# Nanobody mutations against a cupin domain protein

The target is a cupin type-2 domain-containing protein from Microbacteriaceae.

Target sequence: MNSTSPSNGVVSGADIRIGTGGSRRFVGAEHGAEVSYFFVENQPGEGPGLHWHPYPETWVVIEGIASIAVGEETFVAGAGDTATGPAFIPHRFTNVGDGVLRIIGIHASATIIQTFLDED

Starting nanobody, numbered sequentially along the chain: EVQVVESGGGLVQPGGSLRLSCAASGFSSSSRITAMGWYRQAPGNQHERVAIIFSSGRTYYPDSVKGRFTISRDNAKNTGYLQMNSLKSEDTAVYYCATALRLSGSVPESYWGQGTQVTVSS

In silico complex, binder last:
């Protein structure tokens, strides 16, 4: 059985991987941290459905081009750019580039509380 | 200095109605309210969005309240409202108004108050 405990303060990326791809889910409460994050790899056209949290979220684009929606406002962000979504306001992002999107979504919470809206 | 105050809650019998108010203040008239949303939380549960209205006027409701709840806003007063009709016991919760503001030259932020209790009990 693989351990999920930290090893001298380092959490292995393999231990937090989602499925077989490169996406990762870090739950801060499990590792002595006060924030959580998803590291997400999306192919062109991919992205999560519209959702919200009772805390703010910060996105950092590592590679590629994202369209980020906060409520009805849409922003385009590329590598090195940062965007924020306030608590309670629905948001999502979509890969609008022609290559992979690598983006980190940082949750201002030690636990992940994520509520998806029903699509119309 | 931004403040959001929810009011209008109370005790009501099943089938009754309540109108909640959400008053936002403490910002200049050049700042814009881009969204107002009503959320509720019963003890031990996650927050549930019951209504949101954007500056475009577009509204969203979950199926649990659609047809019973109506959100509106009065931009001159920086106030939003939630009309709740045909109330059910499962509507019992603390209701919060989350107000999204874009202050001049800043990122969007959200604000909410302490909430207002709605109790539906026979």
């Amino acid at each position: 059985m693989n351990s999920t405990s930290p090893s001298n303060g380092v959490v292995s990326g393999a231990d937090i991987r989602i499925g077989t791809g490169g996406s990762r889910r870090f739950v801060g409460a499990e590792h002595g941290a006060e924030v959580s994050y998803f590291f997400v790899e999306n192919q062109p056209g991919e992205g999560p459905g519209l959702h919200w949290h009772p805390y703010p979220e910060t996105w950092v684009v590592i590679e590629g081009i994202a369209s980020i929606a906060v409520g009805e406002e849409t922003f385009v962000a590329g590598a090195g750019d940062t965007a924020t979504g306030p608590a309670f306001i629905p948001h999502r992002f979509t890969n609008v580039g022609d290559g992979v999107l690598r983006i980190i979504g940082i949750h201002a919470s030690a636990t992940i509380i994520q509520t998806f809206l029903d699509e119309d | 200095e931004v403040q959001v105050v929810e009011s209008g809650g109370g005790l009501v019998q099943p089938g009754g109605s309540l109108r909640l108010s959400c008053a936002a203040s403490g910002f200049s008239s050049s700042s814009r309210i881009t969204a107002m949303g009503w959320y509720r939380q019963a003890p031990g549960n996650q927050h549930e969005r019951v209504a949101i209205i954007f500056s475009s006027g577009r509204t969203y409701y979950p199926d649990s309240v659609k047809g019973r709840f109506t959100i509106s806003r009065d931009n001159a007063k920086n106030t939003g409202y939630l009309q709740m009709n045909s109330l059910k016991s499962e509507d019992t919760a603390v209701y919060y108004c989350a107000t999204a503001l874009r202050l001049s030259g800043s990122v969007p932020e959200s604000y909410w108050g302490q909430g207002t209790q709605v109790t539906v009990s026979s």

All structures and outcomes here are computed predictions, not laboratory measurements.

## Round 1

Binder Ser56 in CDR2 hydrogen-bonds to target Glu72, which binder Arg58 only grazes. What does S56I/R58E do?

Result: The pair is predicted to diminish binding sharply, leaving no reliable pose. Losing a hydroxyl and placing an acid near Glu72 may both contribute.

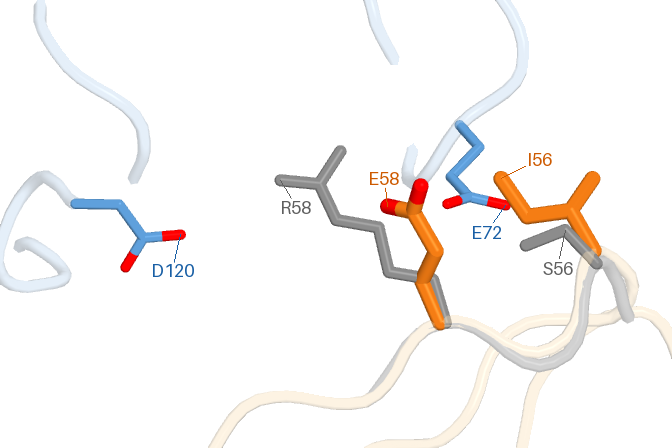
S56I/R58E overlaid on the earlier pose, with old side chains gray, new ones orange, and target Glu72 and Asp120 blue. Here and below, any dashes link polar atoms that lie close in one sampled model; the description keeps to bonds found in a majority of the models.

## Round 2

Binder Ser110 in CDR3 touches target Pro86 and hydrogen-bonds to the backbone of target Ala87. How does S110F fare?

Result: It is computed to be strongly unfavorable, and docking becomes uncertain. Phenylalanine probably crowds this close approach to the target backbone.

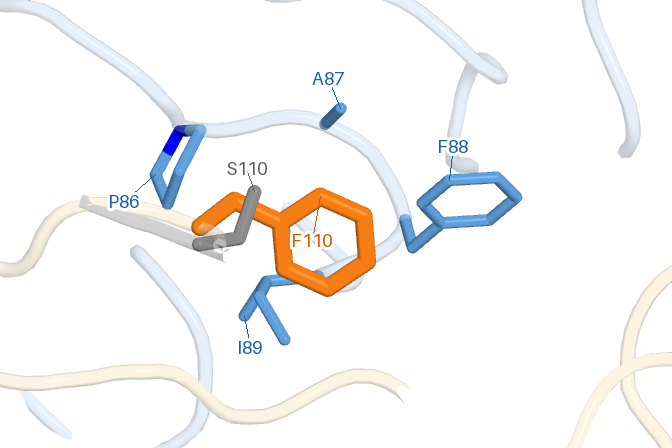
S110F overlaid on the earlier pose, beside target Pro86 to Ile89.

## Round 3

Binder Ala98 in CDR3 rests against target Phe88. What follows from A98N?

Result: The variant underperforms badly in silico, with no dependable placement. A larger, polar amide likely suits the aromatic ring less than a methyl does.

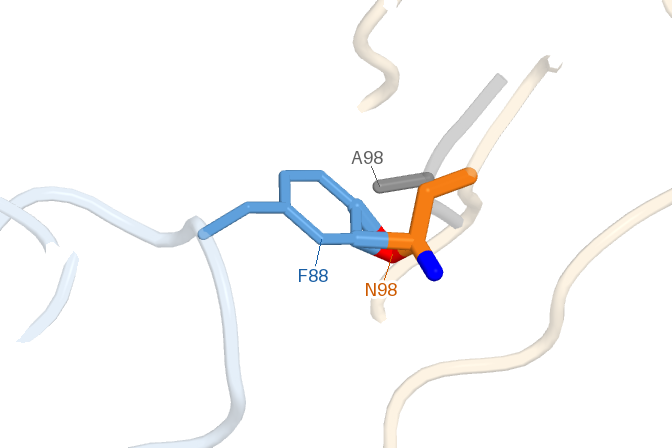
A98N beside target Phe88.

## Round 4

Binder Tyr60 in CDR2 has no consistent target contact. What is the effect of Y60D?

Result: It is computed to be unfavorable, and the pose is uncertain. No lost contact explains this, though nearby target Asp118 and Asp120 might repel aspartate in this design.

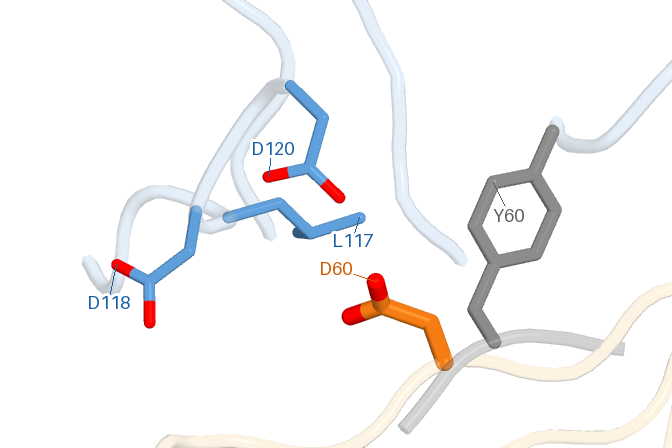
Y60D with target Leu117, Asp118 and Asp120.

## Round 5

Binder Gly105 in CDR3 has no consistent target contact. What is the effect of G105P?

Result: It is predicted to boost binding and is carried forward. Proline finds no steady partner itself, but binder Val107 now meets target Phe75, and binder Ser110 reaches target Ile89. Proline may stiffen the loop in a useful shape.

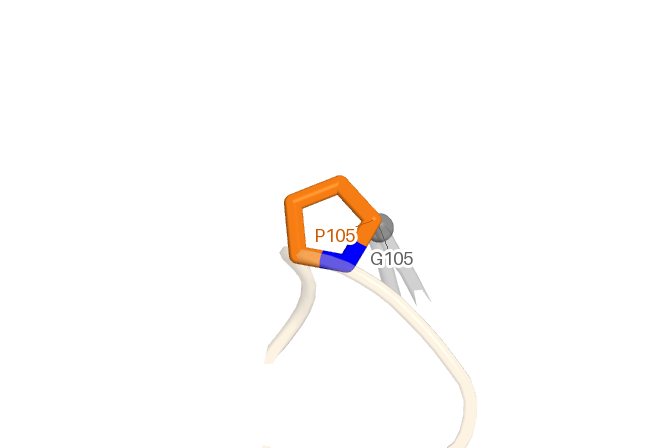
G105P, with the old binder overlaid on the new pose.

## Round 6

In the best design so far, binder Tyr60 lies against target Leu117. How does Y60R compare?

Result: It underperforms in silico. Arginine forms a salt bridge with target Asp120, and binder Pro108 meets target Pro86. However, binder Phe54, Val107 and Ser110 lose target Pro90, Phe75 and Ile89, respectively, which may outweigh those gains.

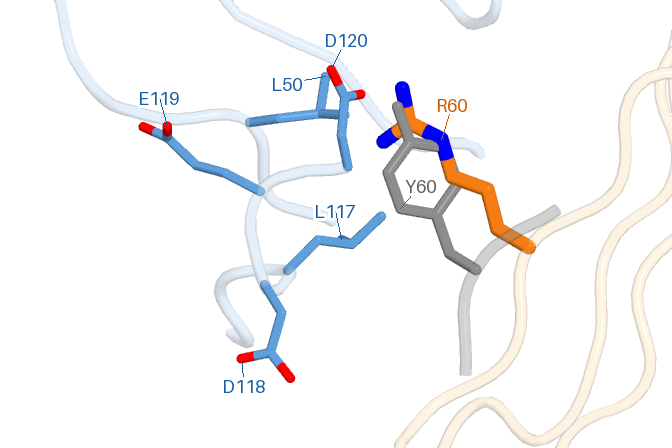
Y60R with target Leu50 and Leu117 to Asp120.

## Round 7

With Pro105 in place and binder Tyr60 against target Leu117, what does Y60D do now?

Result: It is predicted to diminish binding greatly, and no clear pose emerges. This design may depend on the Leu117 contact or tolerate the neighboring target acids poorly.

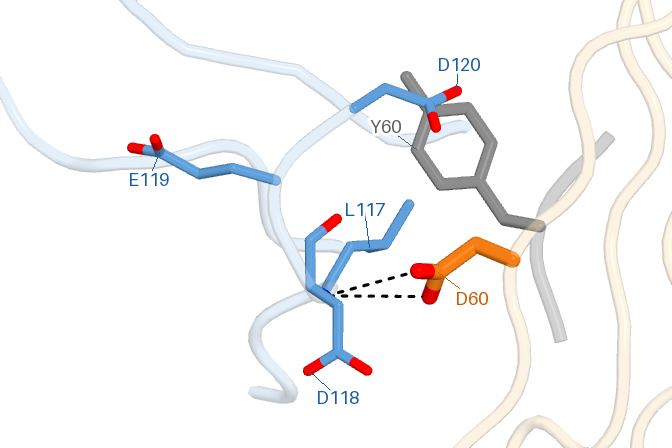
Y60D with target Leu117 to Asp120.

## Round 8

Binder Thr59 lacks a steady partner, while its neighbor Tyr60 touches target Leu117. What about T59D/Y60D?

Result: The pair is computed to be highly unfavorable, without a reliable pose. Charge repulsion is plausible, but Y60D alone already costs this design heavily, so the role of T59D is unclear.

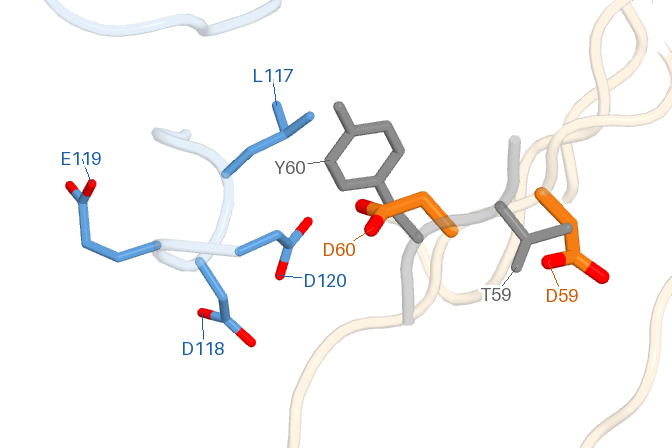
T59D/Y60D with target Leu117 to Asp120.

## Round 9

Binder Phe54 in CDR2 covers target Gly71, Glu72 and Pro90. How does F54S fare?

Result: In silico it underperforms by a wide margin and cannot be placed with confidence. Serine is probably too small to span these two target loops.

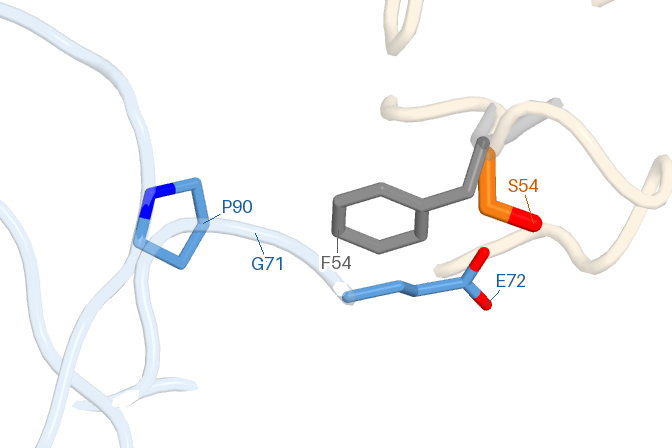
F54S overlaid on the earlier pose, with target Gly71, Glu72 and Pro90.

## Round 10

Binder Pro108 in CDR3 sits against target Phe75. What does P108V do?

Result: It outperforms the best design so far in silico and is kept. Valine contacts target Val70, Glu73 and Phe75, and binder Thr34 also reaches Glu73, although binder Val107 leaves Phe75. The branched side chain seems to cover this largely nonpolar strand surface more fully.

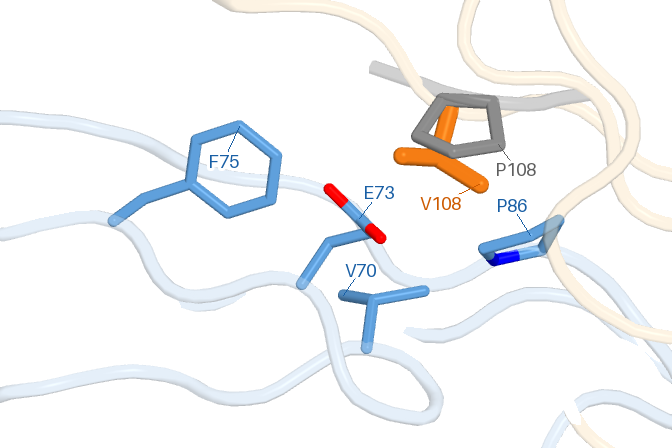
P108V with target Val70, Glu73, Phe75 and Pro86.

## Round 11

Binder Ala98 contacts target Phe88, and binder Pro105 just brushes target Phe75. What follows from A98R/P105L?

Result: The combination is computed to be very unfavorable, with docking unresolved. Arginine may crowd Phe88, or losing proline may loosen CDR3.

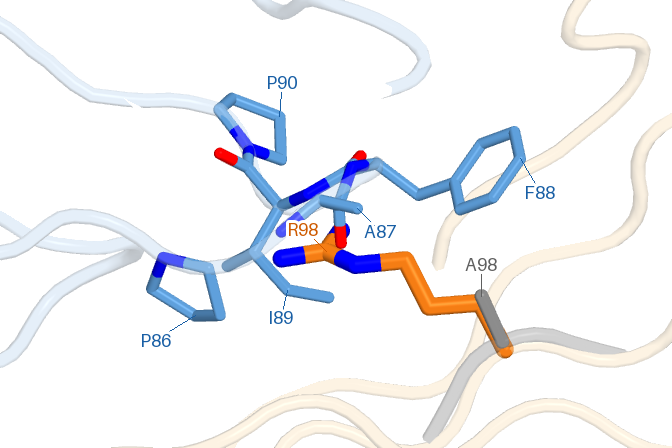
A98R overlaid on the earlier pose, with target Pro86 to Pro90.

## Round 12

Binder Ile52 and Phe54 both touch target Pro90, and Phe54 also meets target Gly71 and Glu72. How does I52V/F54Y compare?

Result: It underperforms severely in silico and yields no trustworthy pose. Both mutations are conservative, which suggests a tight fit, but neither can be blamed separately.

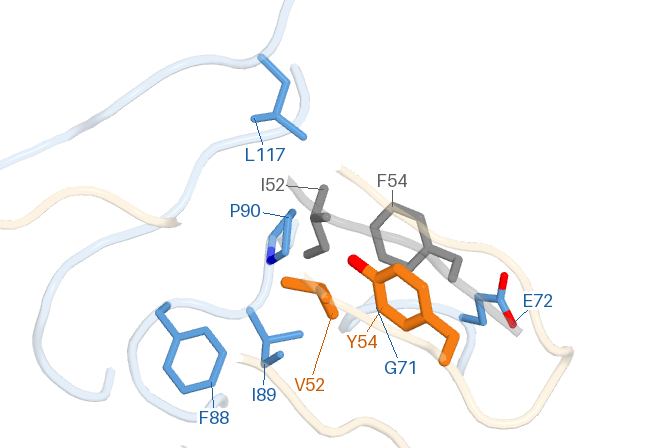
I52V/F54Y with target Gly71, Glu72 and Pro90.

## Round 13

Binder Phe54 spans target Gly71, Glu72 and Pro90. Binder Ser110 touches target Pro86 and Ile89 and hydrogen-bonds to the target's Ala87 backbone. What does F54W/S110A do?

Result: Together they are predicted to diminish binding steeply, leaving the placement doubtful. Tryptophan may be too bulky, and alanine has no hydroxyl for hydrogen bonding.

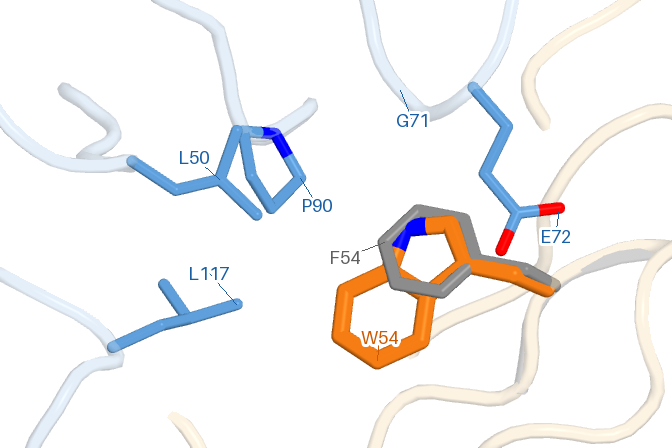
F54W overlaid on the earlier pose, with target Gly71, Glu72 and Pro90.

## Round 14

Binder Ile52 in CDR2 leans on target Pro90. What about I52L?

Result: It is computed to be roughly neutral, and Ile52 stays. Leucine keeps the Pro90 contact, although binder Phe54 loses its own. Similar size and hydrophobicity probably explain the tolerance.

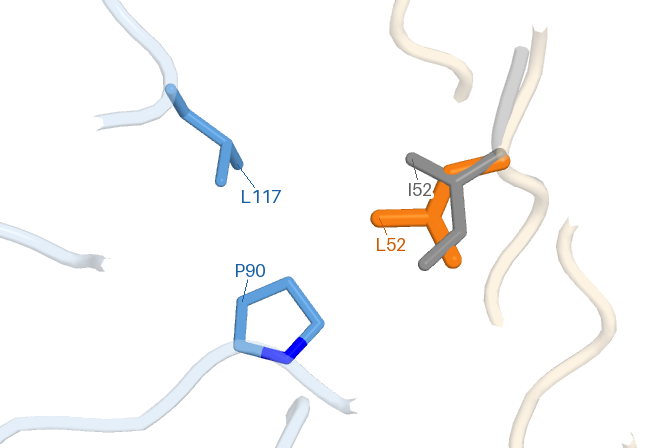
I52L with target Pro90 and Leu117.

## Round 15

Binder Tyr60 now contacts target Leu117 and Asp120, while binder Glu109 in CDR3 skims target Pro86. How does Y60D/E109A fare?

Result: The pair is computed to be favorable and is carried forward. Asp60 only grazes Leu117, as Ala109 does Pro86. Binder Ser55 gains a hydrogen bond to target Glu72, and binder Phe54 loses target Pro90.

These contacts do not explain why Asp60 is now tolerated. Removing Glu109 may offset the added negative charge, but Val108 was also absent from the earlier Y60D variants, so the credit cannot be assigned.

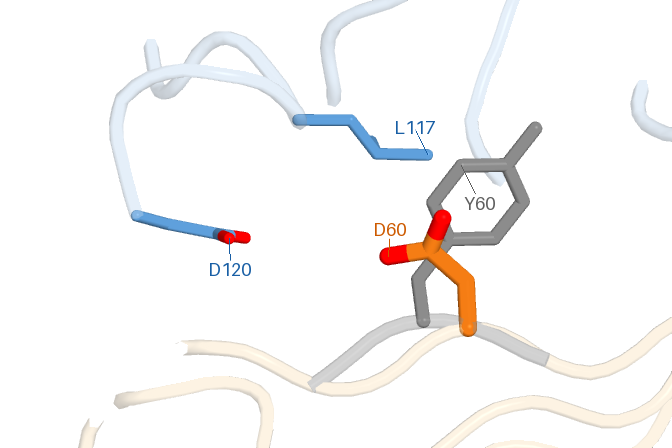
Y60D with target Leu117 and Asp120.

## Round 16

In CDR3, binder Ala100 rests on target Ile89, and binder Pro105 lightly touches target Phe75. What is the effect of A100K/P105E?

Result: The variant falls far behind in silico, with no settled pose. A long, charged lysine likely fits poorly against Ile89, and glutamate may relax the loop or be repelled by target acids.

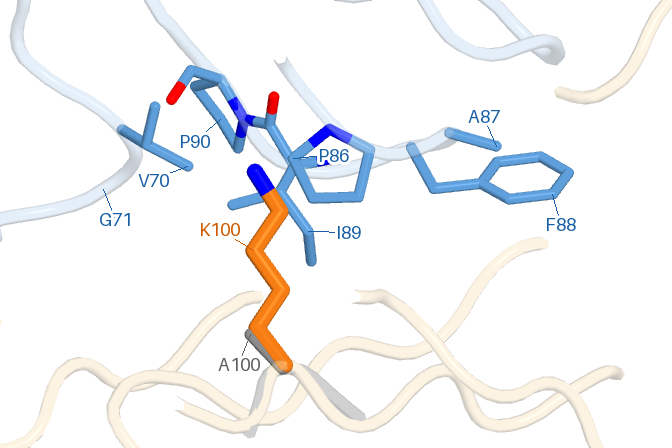
A100K overlaid on the earlier pose, with target Val70, Gly71 and Pro86 to Pro90.

## Round 17

Binder Ile52 contacts target Pro90. What does I52Y do?

Result: It is predicted to diminish binding markedly. Tyrosine still reaches Pro90, and binder Asp60 settles against target Leu117. But binder Arg49 loses its salt bridge to target Asp120, and binder Asp63 approaches the like-charged target Asp118. The larger ring may shift the binder.

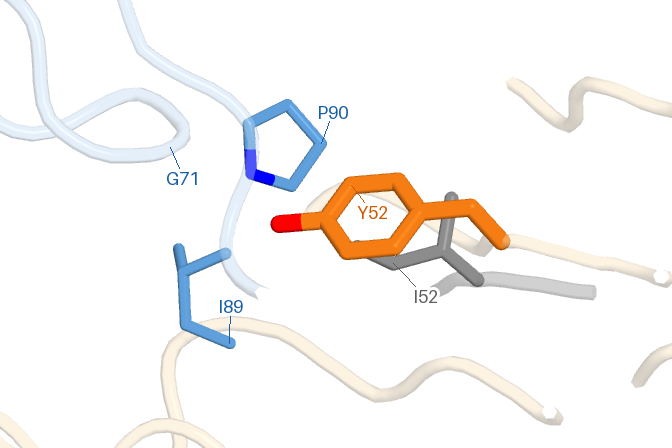
I52Y with target Gly71, Ile89 and Pro90.

## Round 18

Binder Phe54 lies over target Gly71 and Glu72, and binder Ala98 meets target Phe88. How does F54H/A98L compare?

Result: It is computed to be strongly unfavorable, and the pose is unreliable. Histidine may be too polar or leucine too large, and the two effects are not separated.

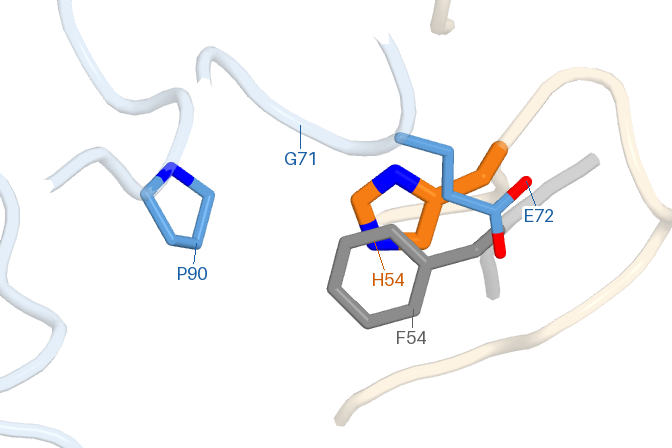
F54H with target Gly71, Glu72 and Pro90.

## The overall best design

The round 15 design, carrying Y60D/G105P/P108V/E109A, far outperforms the start in silico and has a confidently predicted interface.

Final sequence: EVQVVESGGGLVQPGGSLRLSCAASGFSSSSRITAMGWYRQAPGNQHERVAIIFSSGRTDYPDSVKGRFTISRDNAKNTGYLQMNSLKSEDTAVYYCATALRLSPSVVASYWGQGTQVTVSS

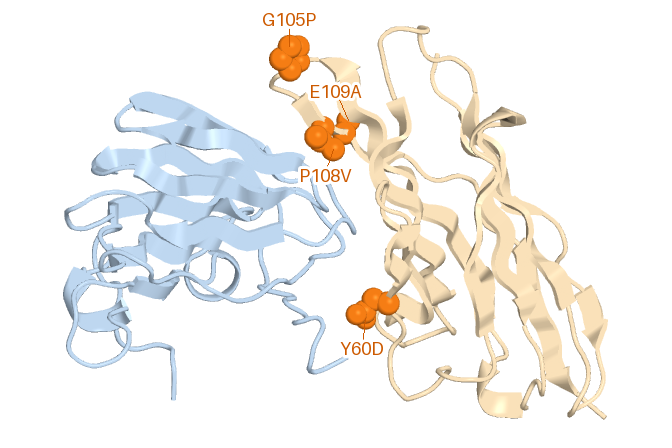
The whole final complex, with the target pale blue, the binder pale orange and side chains that differ from the start as orange spheres.

## What this target wants from a binder

The predictions favor a close fit around the target loop from Pro86 to Pro90. Binder framework residues Tyr39, His47 and Trp112 surround target Phe88, with the first two also touching target Trp52, though none was varied. In CDR3, the predictions favor small side chains: Ala98, Ala100 and the hydrogen-bonding Ser110.

Nearby, they favor a medium aliphatic residue at binder position 52 against target Pro90, phenylalanine at 54 over target Gly71 and Glu72, and valine at 108 against target Val70 and Phe75. Proline at 105 probably supports the loop's shape.

Target acids take polar or positive partners in the final model. Glu72 pairs with binder Ser55, Ser56 and Arg58, Glu73 with binder Arg32 and Arg102, and Asp120 with binder Arg49.

The predictions argue against enlarging binder positions 98, 100 or 110, placing tyrosine at 52, replacing Phe54, or removing the partners of target Glu72, although some of this evidence comes from paired mutations. Binder position 60 depends on context: arginine underperforms despite a salt bridge, and aspartate appears in a favored design only alongside Val108 and Ala109.